# Substitutions in a minibinder against a Shewanellaceae alkyl hydroperoxide reductase

The target is a Shewanellaceae protein of the alkyl hydroperoxide reductase/thiol-specific antioxidant/Mal allergen family.

Target sequence: MRLLKSALLFILFAGNLQAAEVLNVAPNFNLADPQGKMHTLAEYKGKPMIIHFWATWCPYCKKLQPGLESLRKEYANTDLQILGISFNEDEGAMPAETLKKRGIGFPTLINGESAAKSYGVPGTPTTVFINRGGEIVWVTNISDPNDPNLNAATEFILKN

Starting binder: VEIIDEGDYLIVKKDGYDYFFRYRPKTQEFIYQKYTKDGELLSMKSKIVPEDKLKEAIIEVLNQ

Predicted starting complex, target first:
């Protein structure tokens, strides 16, 4: 009985729950906007956040983006943050101008290769939903701008 | 089989998938992405392919 009690207490103290929490934490980034101003994940602390990993050449990103813009407009009276991170661009690409031409009103960071790597982004589009605690609650590769899970995940991160 | 050629990229709709192909001649980088027919990304890969081997590389991906 003493060995079993000690082994159980030691296993529980080893903290499998702590390892799971670390795996859910959104990685930091430090990336420029198109004007050269640096931005970090820390500026969004406490705010629900959607990160859209994209490239100007990606047609399925173009398909998705109106759906993300609809979220930005629908939740304009909240503290929801929507941020593009453009990566794997051709030389001379103009991500912010591309979003403007598409009627997309959320900002984008550029040269996001390091963030795409840290977030385990397999390609474009990849959309990451981050709660107020800085935890990733959903990662999706959908391109359907009308997917109802976009709204459902947004409501979830607004409340948690 | 449906083919959408935009000059800068090629989409081939085949066997219930969308295959996206892009080529960078200066670096010889061949980028290819596979999507479900509903547009969900399944994979992105790249490799160095000489321009005169590009058609062969596309056919290889489509016949996987």
């Amino acid at each position: 009985m003493r060995l079993l009690k000690s082994a159980l207490l030691f296993i529980l103290f080893a903290g499998n729950l702590q390892a799971a929490e670390v795996l859910n934490v959104a990685p930091n980034f430090n990336l420029a906007d198109p004007q050269g101003k640096m931005h970090t994940l820390a500026e969004y602390k406490g705010k629900p956040m959607i990160i859209h990993f994209w490239a100007t050449w990606c047609p399925y990103c173009k398909k998705l983006q109106p759906g993300l813009e609809s979220l930005r407009k629908e939740y304009a009276n909240t503290d929801l943050q929507i941020l593009g991170i453009s990566f794997n661009e051709d030389e001379g690409a103009m991500p912010a101008e591309t979003l403007k031409k598409r009627g997309i009103g959320f900002p984008t960071l550029i040269n996001g290769e390091s963030a795409a790597k840290s977030y385990g982004v397999p390609g474009t589009p990849t959309t990451v939903f981050i709660n107020r605690g800085g935890e990733i609650v959903w990662v999706t590769n959908i391109s359907d701008p009308n997917d109802p899970n976009l709204n459902a995940a947004t409501e979830f991160i607004l409340k948690n | 089989v449906e083919i959408i050629d935009e000059g800068d990229y090629l989409i081939v709709k085949k066997d219930g998938y969308d295959y996206f192909f892009r080529y960078r001649p200066k670096t010889q980088e061949f980028i290819y992405q596979k999507y479900t027919k509903d547009g969900e990304l399944l994979s992105m890969k790249s490799k160095i392919v000489p321009e005169d081997k590009l058609k062969e590389a596309i056919i290889e991906v489509l016949n996987q």

All structures and binding changes described here are computational predictions, not experimental observations.

## Leu41 to Arg

The binder's Leu41, in a loop, rests against target Pro122, Gly123, Thr124 and Asn141, pairing backbones with Asn141. Introducing Arg is predicted to lower binding sharply. No reliable docked arrangement emerges; a long, charged side chain probably suits this close packing poorly.

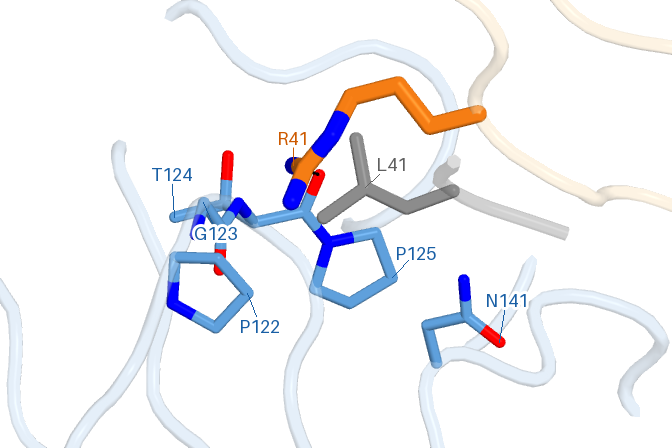
Leu41 to Arg beside target Pro122 to Pro125 and Asn141, with the old side chain gray, the new one orange and target residues blue. Each close-up shows one of several predicted models, with close polar atoms joined by dashes; the text counts only contacts that most of the models share.

## Met44 to Phe

Met44, on the binder's fifth strand, lies against target Gly123. Adding Phe should make little difference to predicted binding. The ring reaches Pro122 as well as Gly123, without evident benefit, so Met stays.

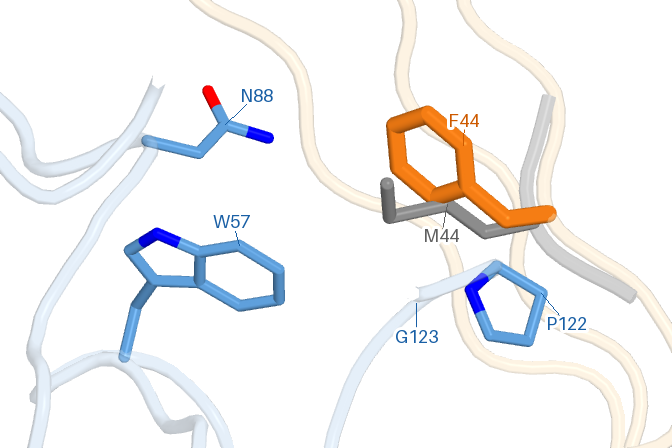
Met44 to Phe near target Trp57, Asn88, Pro122 and Gly123.

## Lys13 to Gln and Lys26 to Tyr

Binder Lys13, on the second strand, grazes target Tyr60, while Lys26, in a loop, brushes target Glu91. If Gln and Tyr are introduced together, binding is expected to weaken. Neither makes a lasting contact. Losing positive charge near Glu91 may matter, but the substitutions cannot be judged separately, and both are dropped.

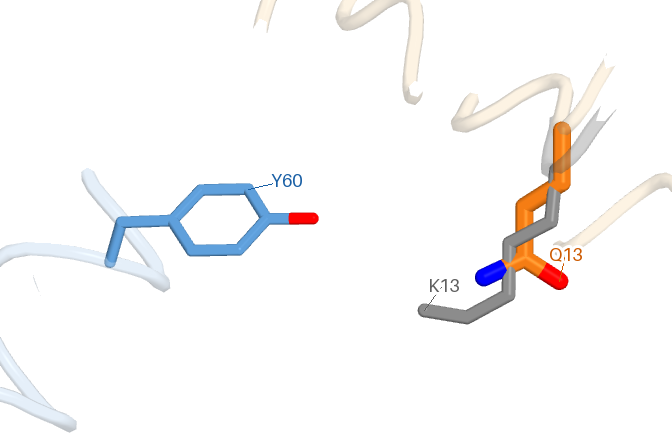
Lys13 to Gln near target Tyr60.

## Ser46 to Thr

Ser46, on the binder's fifth strand, has no persistent contact with the target. The Thr substitution boosts predicted affinity, and this variant becomes the parent sequence. Thr46 only skims target Asn88, while binder Gly39 gains a backbone-to-backbone hydrogen bond with target Ser143. Beta-branched residues favor strands, so Thr may help by steadying the sheet.

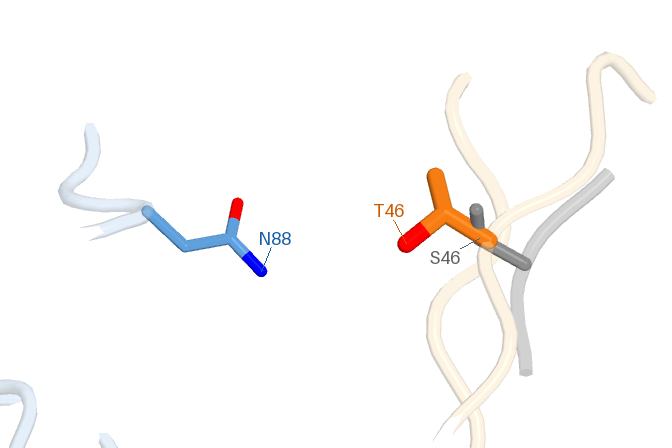
Ser46 to Thr beside target Asn88.

## Arg24 to Lys

From the binder's third strand, Arg24 hydrogen-bonds to both the backbone and side chain of target Asn88 and forms a salt bridge with Asp90. Should it become Lys, modelled recognition deteriorates severely. The salt bridge survives, but the Asn88 bonds go, as does the new Gly39 bond. Charge alone seems insufficient: the broad guanidinium group can donate hydrogen bonds in directions a single amine cannot cover.

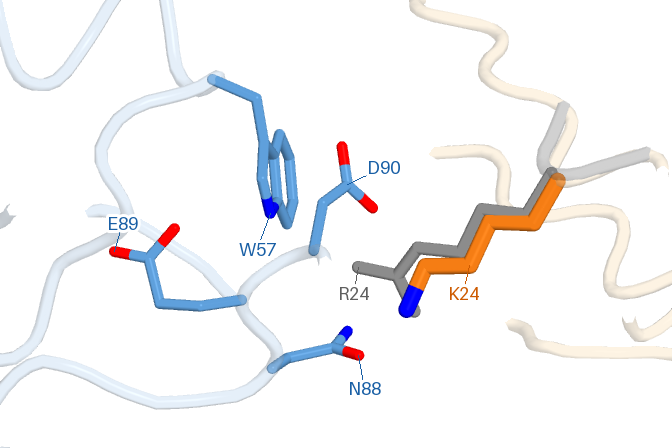
Arg24 to Lys near target Trp57, Asn88, Glu89 and Asp90.

## Met44 to Glu

In the current parent sequence, Met44 touches target Gly123 and pairs backbones with Pro122. Introducing Glu is predicted to leave binding about the same. Glu44 trades the Pro122 bond for hydrogen bonds to target Thr124. Elsewhere, binder Arg24 and Ile31 gain packing while Leu41 loses some. Gains and losses plausibly cancel, and Met is retained.

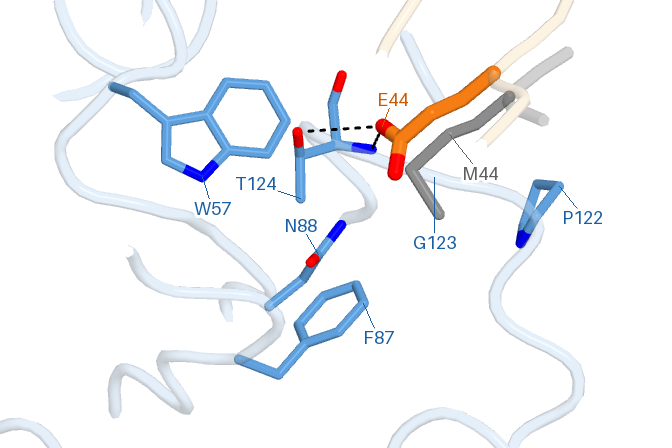
Met44 to Glu among target Trp57, Phe87, Asn88 and Pro122 to Thr124.

## Arg22 to Phe

Arg22, on the binder's third strand, lies against target Trp57 and forms a salt bridge with Asp90. Putting Phe here should make binding far weaker, according to the model, which finds no convincing complex. A phenyl ring could pack against tryptophan but offers the aspartate no countercharge, the likely problem.

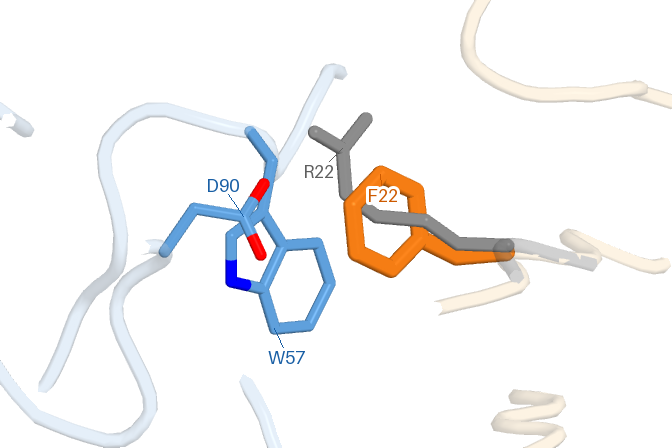
Arg22 to Phe beside target Trp57 and Asp90.

## Leu41 to His and Ser43 to Pro

Binder Leu41 sits against the target's Pro122 to Thr124 loop and Asn141; Ser43, on the fifth strand, just reaches Pro122. If His and Pro are introduced, predicted binding falls steeply, with no dependable placement on the target. His puts a polar ring at an aliphatic contact, and Pro removes a backbone NH from a strand. Either could be responsible.

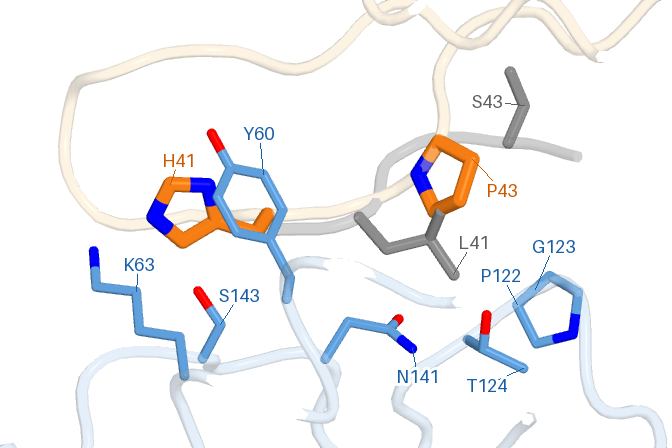
Leu41 to His and Ser43 to Pro, with target Tyr60, Lys63, Pro122 to Thr124, Asn141 and Ser143.

## Leu41 to Val

This variant changes only binder Leu41, with its contacts to the same target loop and Asn141. The Val substitution raises computed affinity and joins Thr46 in the parent sequence. Val41 releases Pro122 but keeps the other contacts and adds a hydrogen bond from its backbone to Asn141. Binder Ile11 now meets target Tyr60, and Ile31 and Met44 meet Trp57, although Gly39 loses its backbone pairing with Ser143. The shorter side chain may let the sheet settle closer.

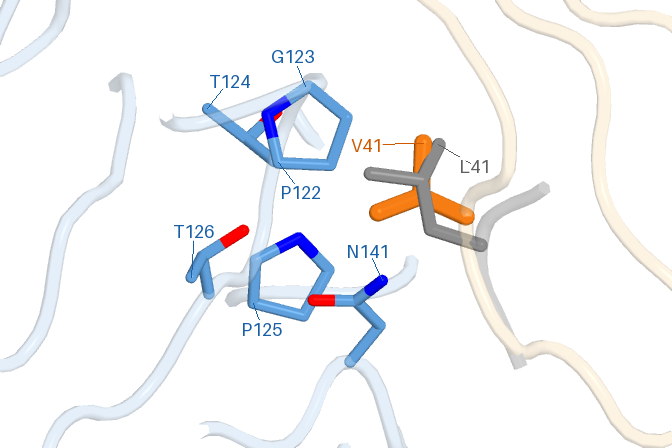
Leu41 to Val against target Pro122 to Thr126 and Asn141.

## Tyr9 to Arg

Tyr9, in a binder loop, leans on target Pro59. Should it become Arg, recognition is expected to deteriorate markedly. Arg9 hydrogen-bonds to the backbone of target Trp57 but abandons Pro59. The Ile11 and Ile31 contacts and Val41's backbone pairing also vanish, suggesting that the ring against proline helps seat the whole binder.

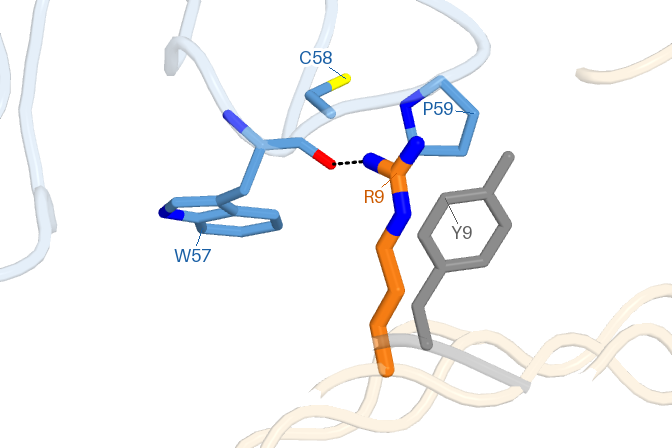
Tyr9 to Arg near target Trp57, Cys58 and Pro59.

## Arg24 to Tyr

Binder Arg24 still links target Asn88 and Asp90. Introducing Tyr is predicted to reduce binding drastically, and the model cannot place this variant with confidence. As with Lys, the likely cause is losing the guanidinium's hydrogen bonds, this time along with its charge.

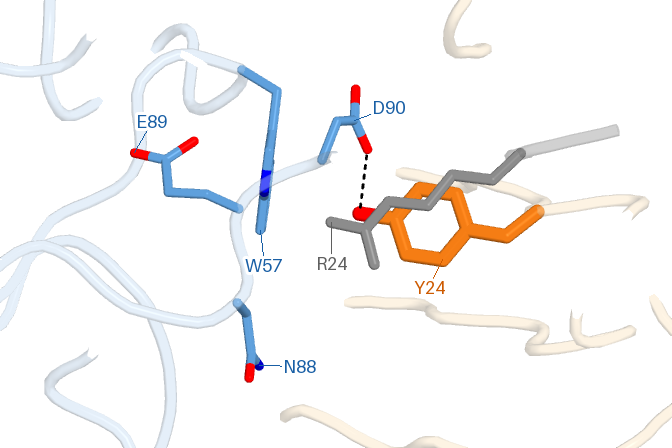
Arg24 to Tyr near target Trp57, Asn88, Glu89 and Asp90.

## Val41 to Phe

Binder Val41 nestles against target Gly123, Thr124 and Asn141. Adding Phe should make modelled binding much weaker. The ring reaches Pro122 and the backbone still pairs with Asn141, but the Thr124 contact is lost. So are the packing of binder Ile11 and Ile31 and a hydrogen bond from Gln33 to Thr124. Bulk here probably props the surfaces apart.

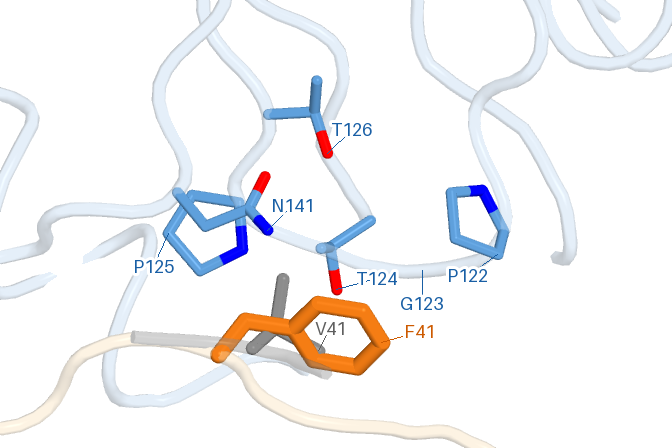
Val41 to Phe against target Pro122 to Thr126 and Asn141.

## Gly39 to Arg

Gly39, in a binder loop, hydrogen-bonds through its backbone to target Ser143. If Arg is introduced, binding is predicted to weaken greatly. The bond persists and Arg39 reaches target Tyr60, but its charge lands near target Lys63. Repulsion may be to blame, or the loop may need glycine's conformational freedom.

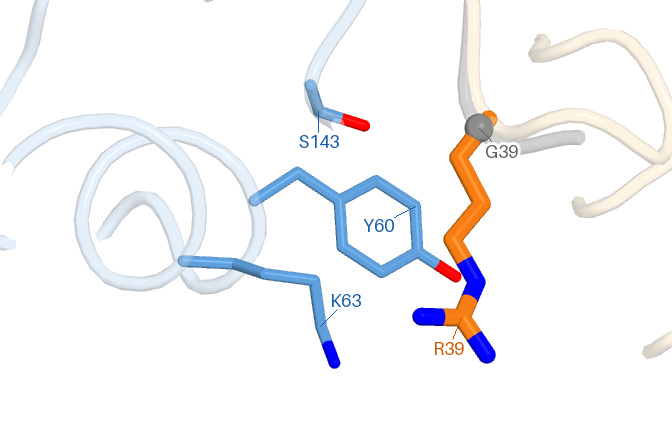
Gly39 to Arg near target Tyr60, Lys63 and Ser143.

## Tyr9 to Met and Tyr35 to Phe

Binder Tyr9 covers target Pro59, while Tyr35, on the fourth strand, contacts Tyr60 and hydrogen-bonds to the Thr124 backbone. The double substitution severely compromises predicted affinity. Met9 touches Trp57 and Pro59; Phe35 keeps Tyr60 but lacks the hydroxyl for the Thr124 bond. Binder Phe20 shifts from Trp57 to Tyr60, Ile11 loses its contact, and Val41 loses its backbone pairing. The missing hydroxyl is a plausible cause, but Met9 may contribute too.

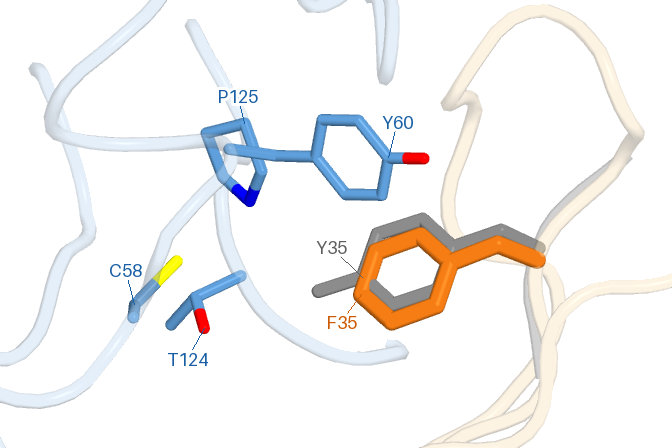
Tyr35 to Phe near target Cys58, Tyr60, Thr124 and Pro125.

## Met44 to Leu

Binder Met44 now contacts target Trp57, Phe87, Gly123 and Thr124, besides pairing backbones with Pro122. Should Leu replace it, computed recognition deteriorates. Leu44 misses Trp57 and Thr124, while Ile11's contact and Val41's backbone pairing lapse. Phe and Glu were tolerated before Val41 arrived, so Met's flexible reach may matter mainly in this closer fit.

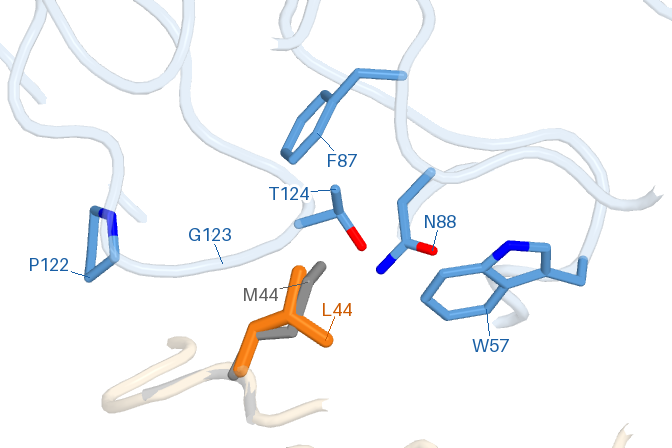
Met44 to Leu among target Trp57, Phe87, Asn88 and Pro122 to Thr124.

## Phe30 to Leu and Leu54 to Val

Neither Phe30, on the binder's fourth strand, nor Leu54, in its helix, steadily touches the target. Introducing Leu and Val together is predicted to raise binding, and both are kept. They make no lasting target contact either, so the interface does not explain the gain; altered packing within the binder is one possibility.

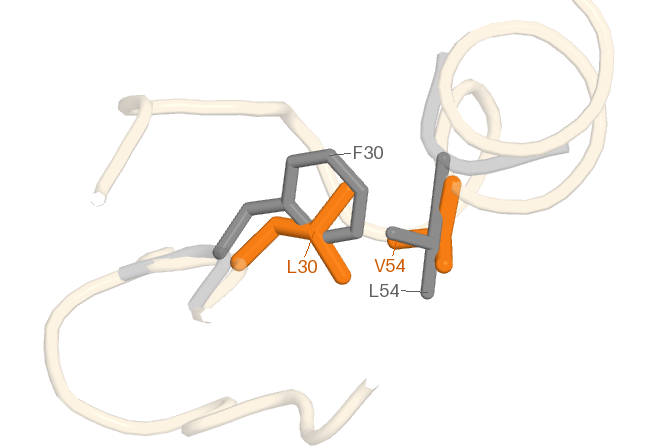
Phe30 to Leu and Leu54 to Val, with no target residue near enough to show.

## What this target wants

The best design carries Leu30, Val41, Thr46 and Val54, and is predicted to bind far better than the starting binder, through a confidently modelled interface.

Final binder: VEIIDEGDYLIVKKDGYDYFFRYRPKTQELIYQKYTKDGEVLSMKTKIVPEDKVKEAIIEVLNQ

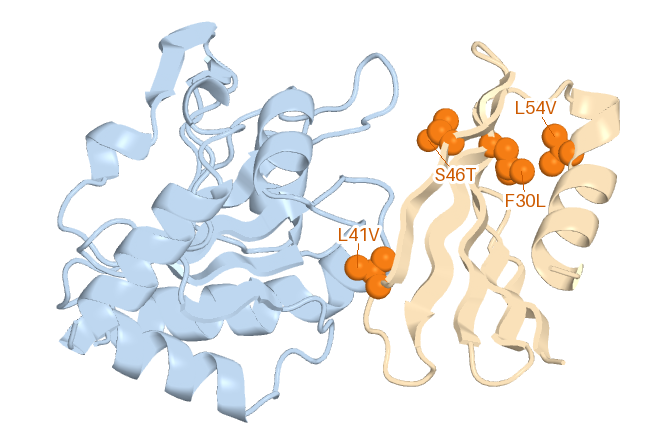
The final complex, with the target pale blue, the binder pale orange and the substituted side chains as orange spheres.

The predictions favor arginine at binder positions 22 and 24, pairing with target Asp90 while engaging Trp57 and Asn88, respectively. They favor tyrosines at 9 and 35, against target Pro59 and Tyr60, with the Tyr35 hydroxyl reaching Thr124. Position 41 does best with a small aliphatic side chain beside target Gly123 and Asn141, position 44 with flexible Met, position 39 with Gly, and position 46 with Thr. Binder Asp18, Phe20, Ile31, Gln33 and Glu40 complete the modelled interface but were never varied.

The predictions argue against bulky or positively charged side chains at 41, positive charge near target Lys63, and replacing either arginine, even with Lys at 24. An added contact is a poor bargain when it disturbs the packing around target Trp57, Pro59 and Tyr60.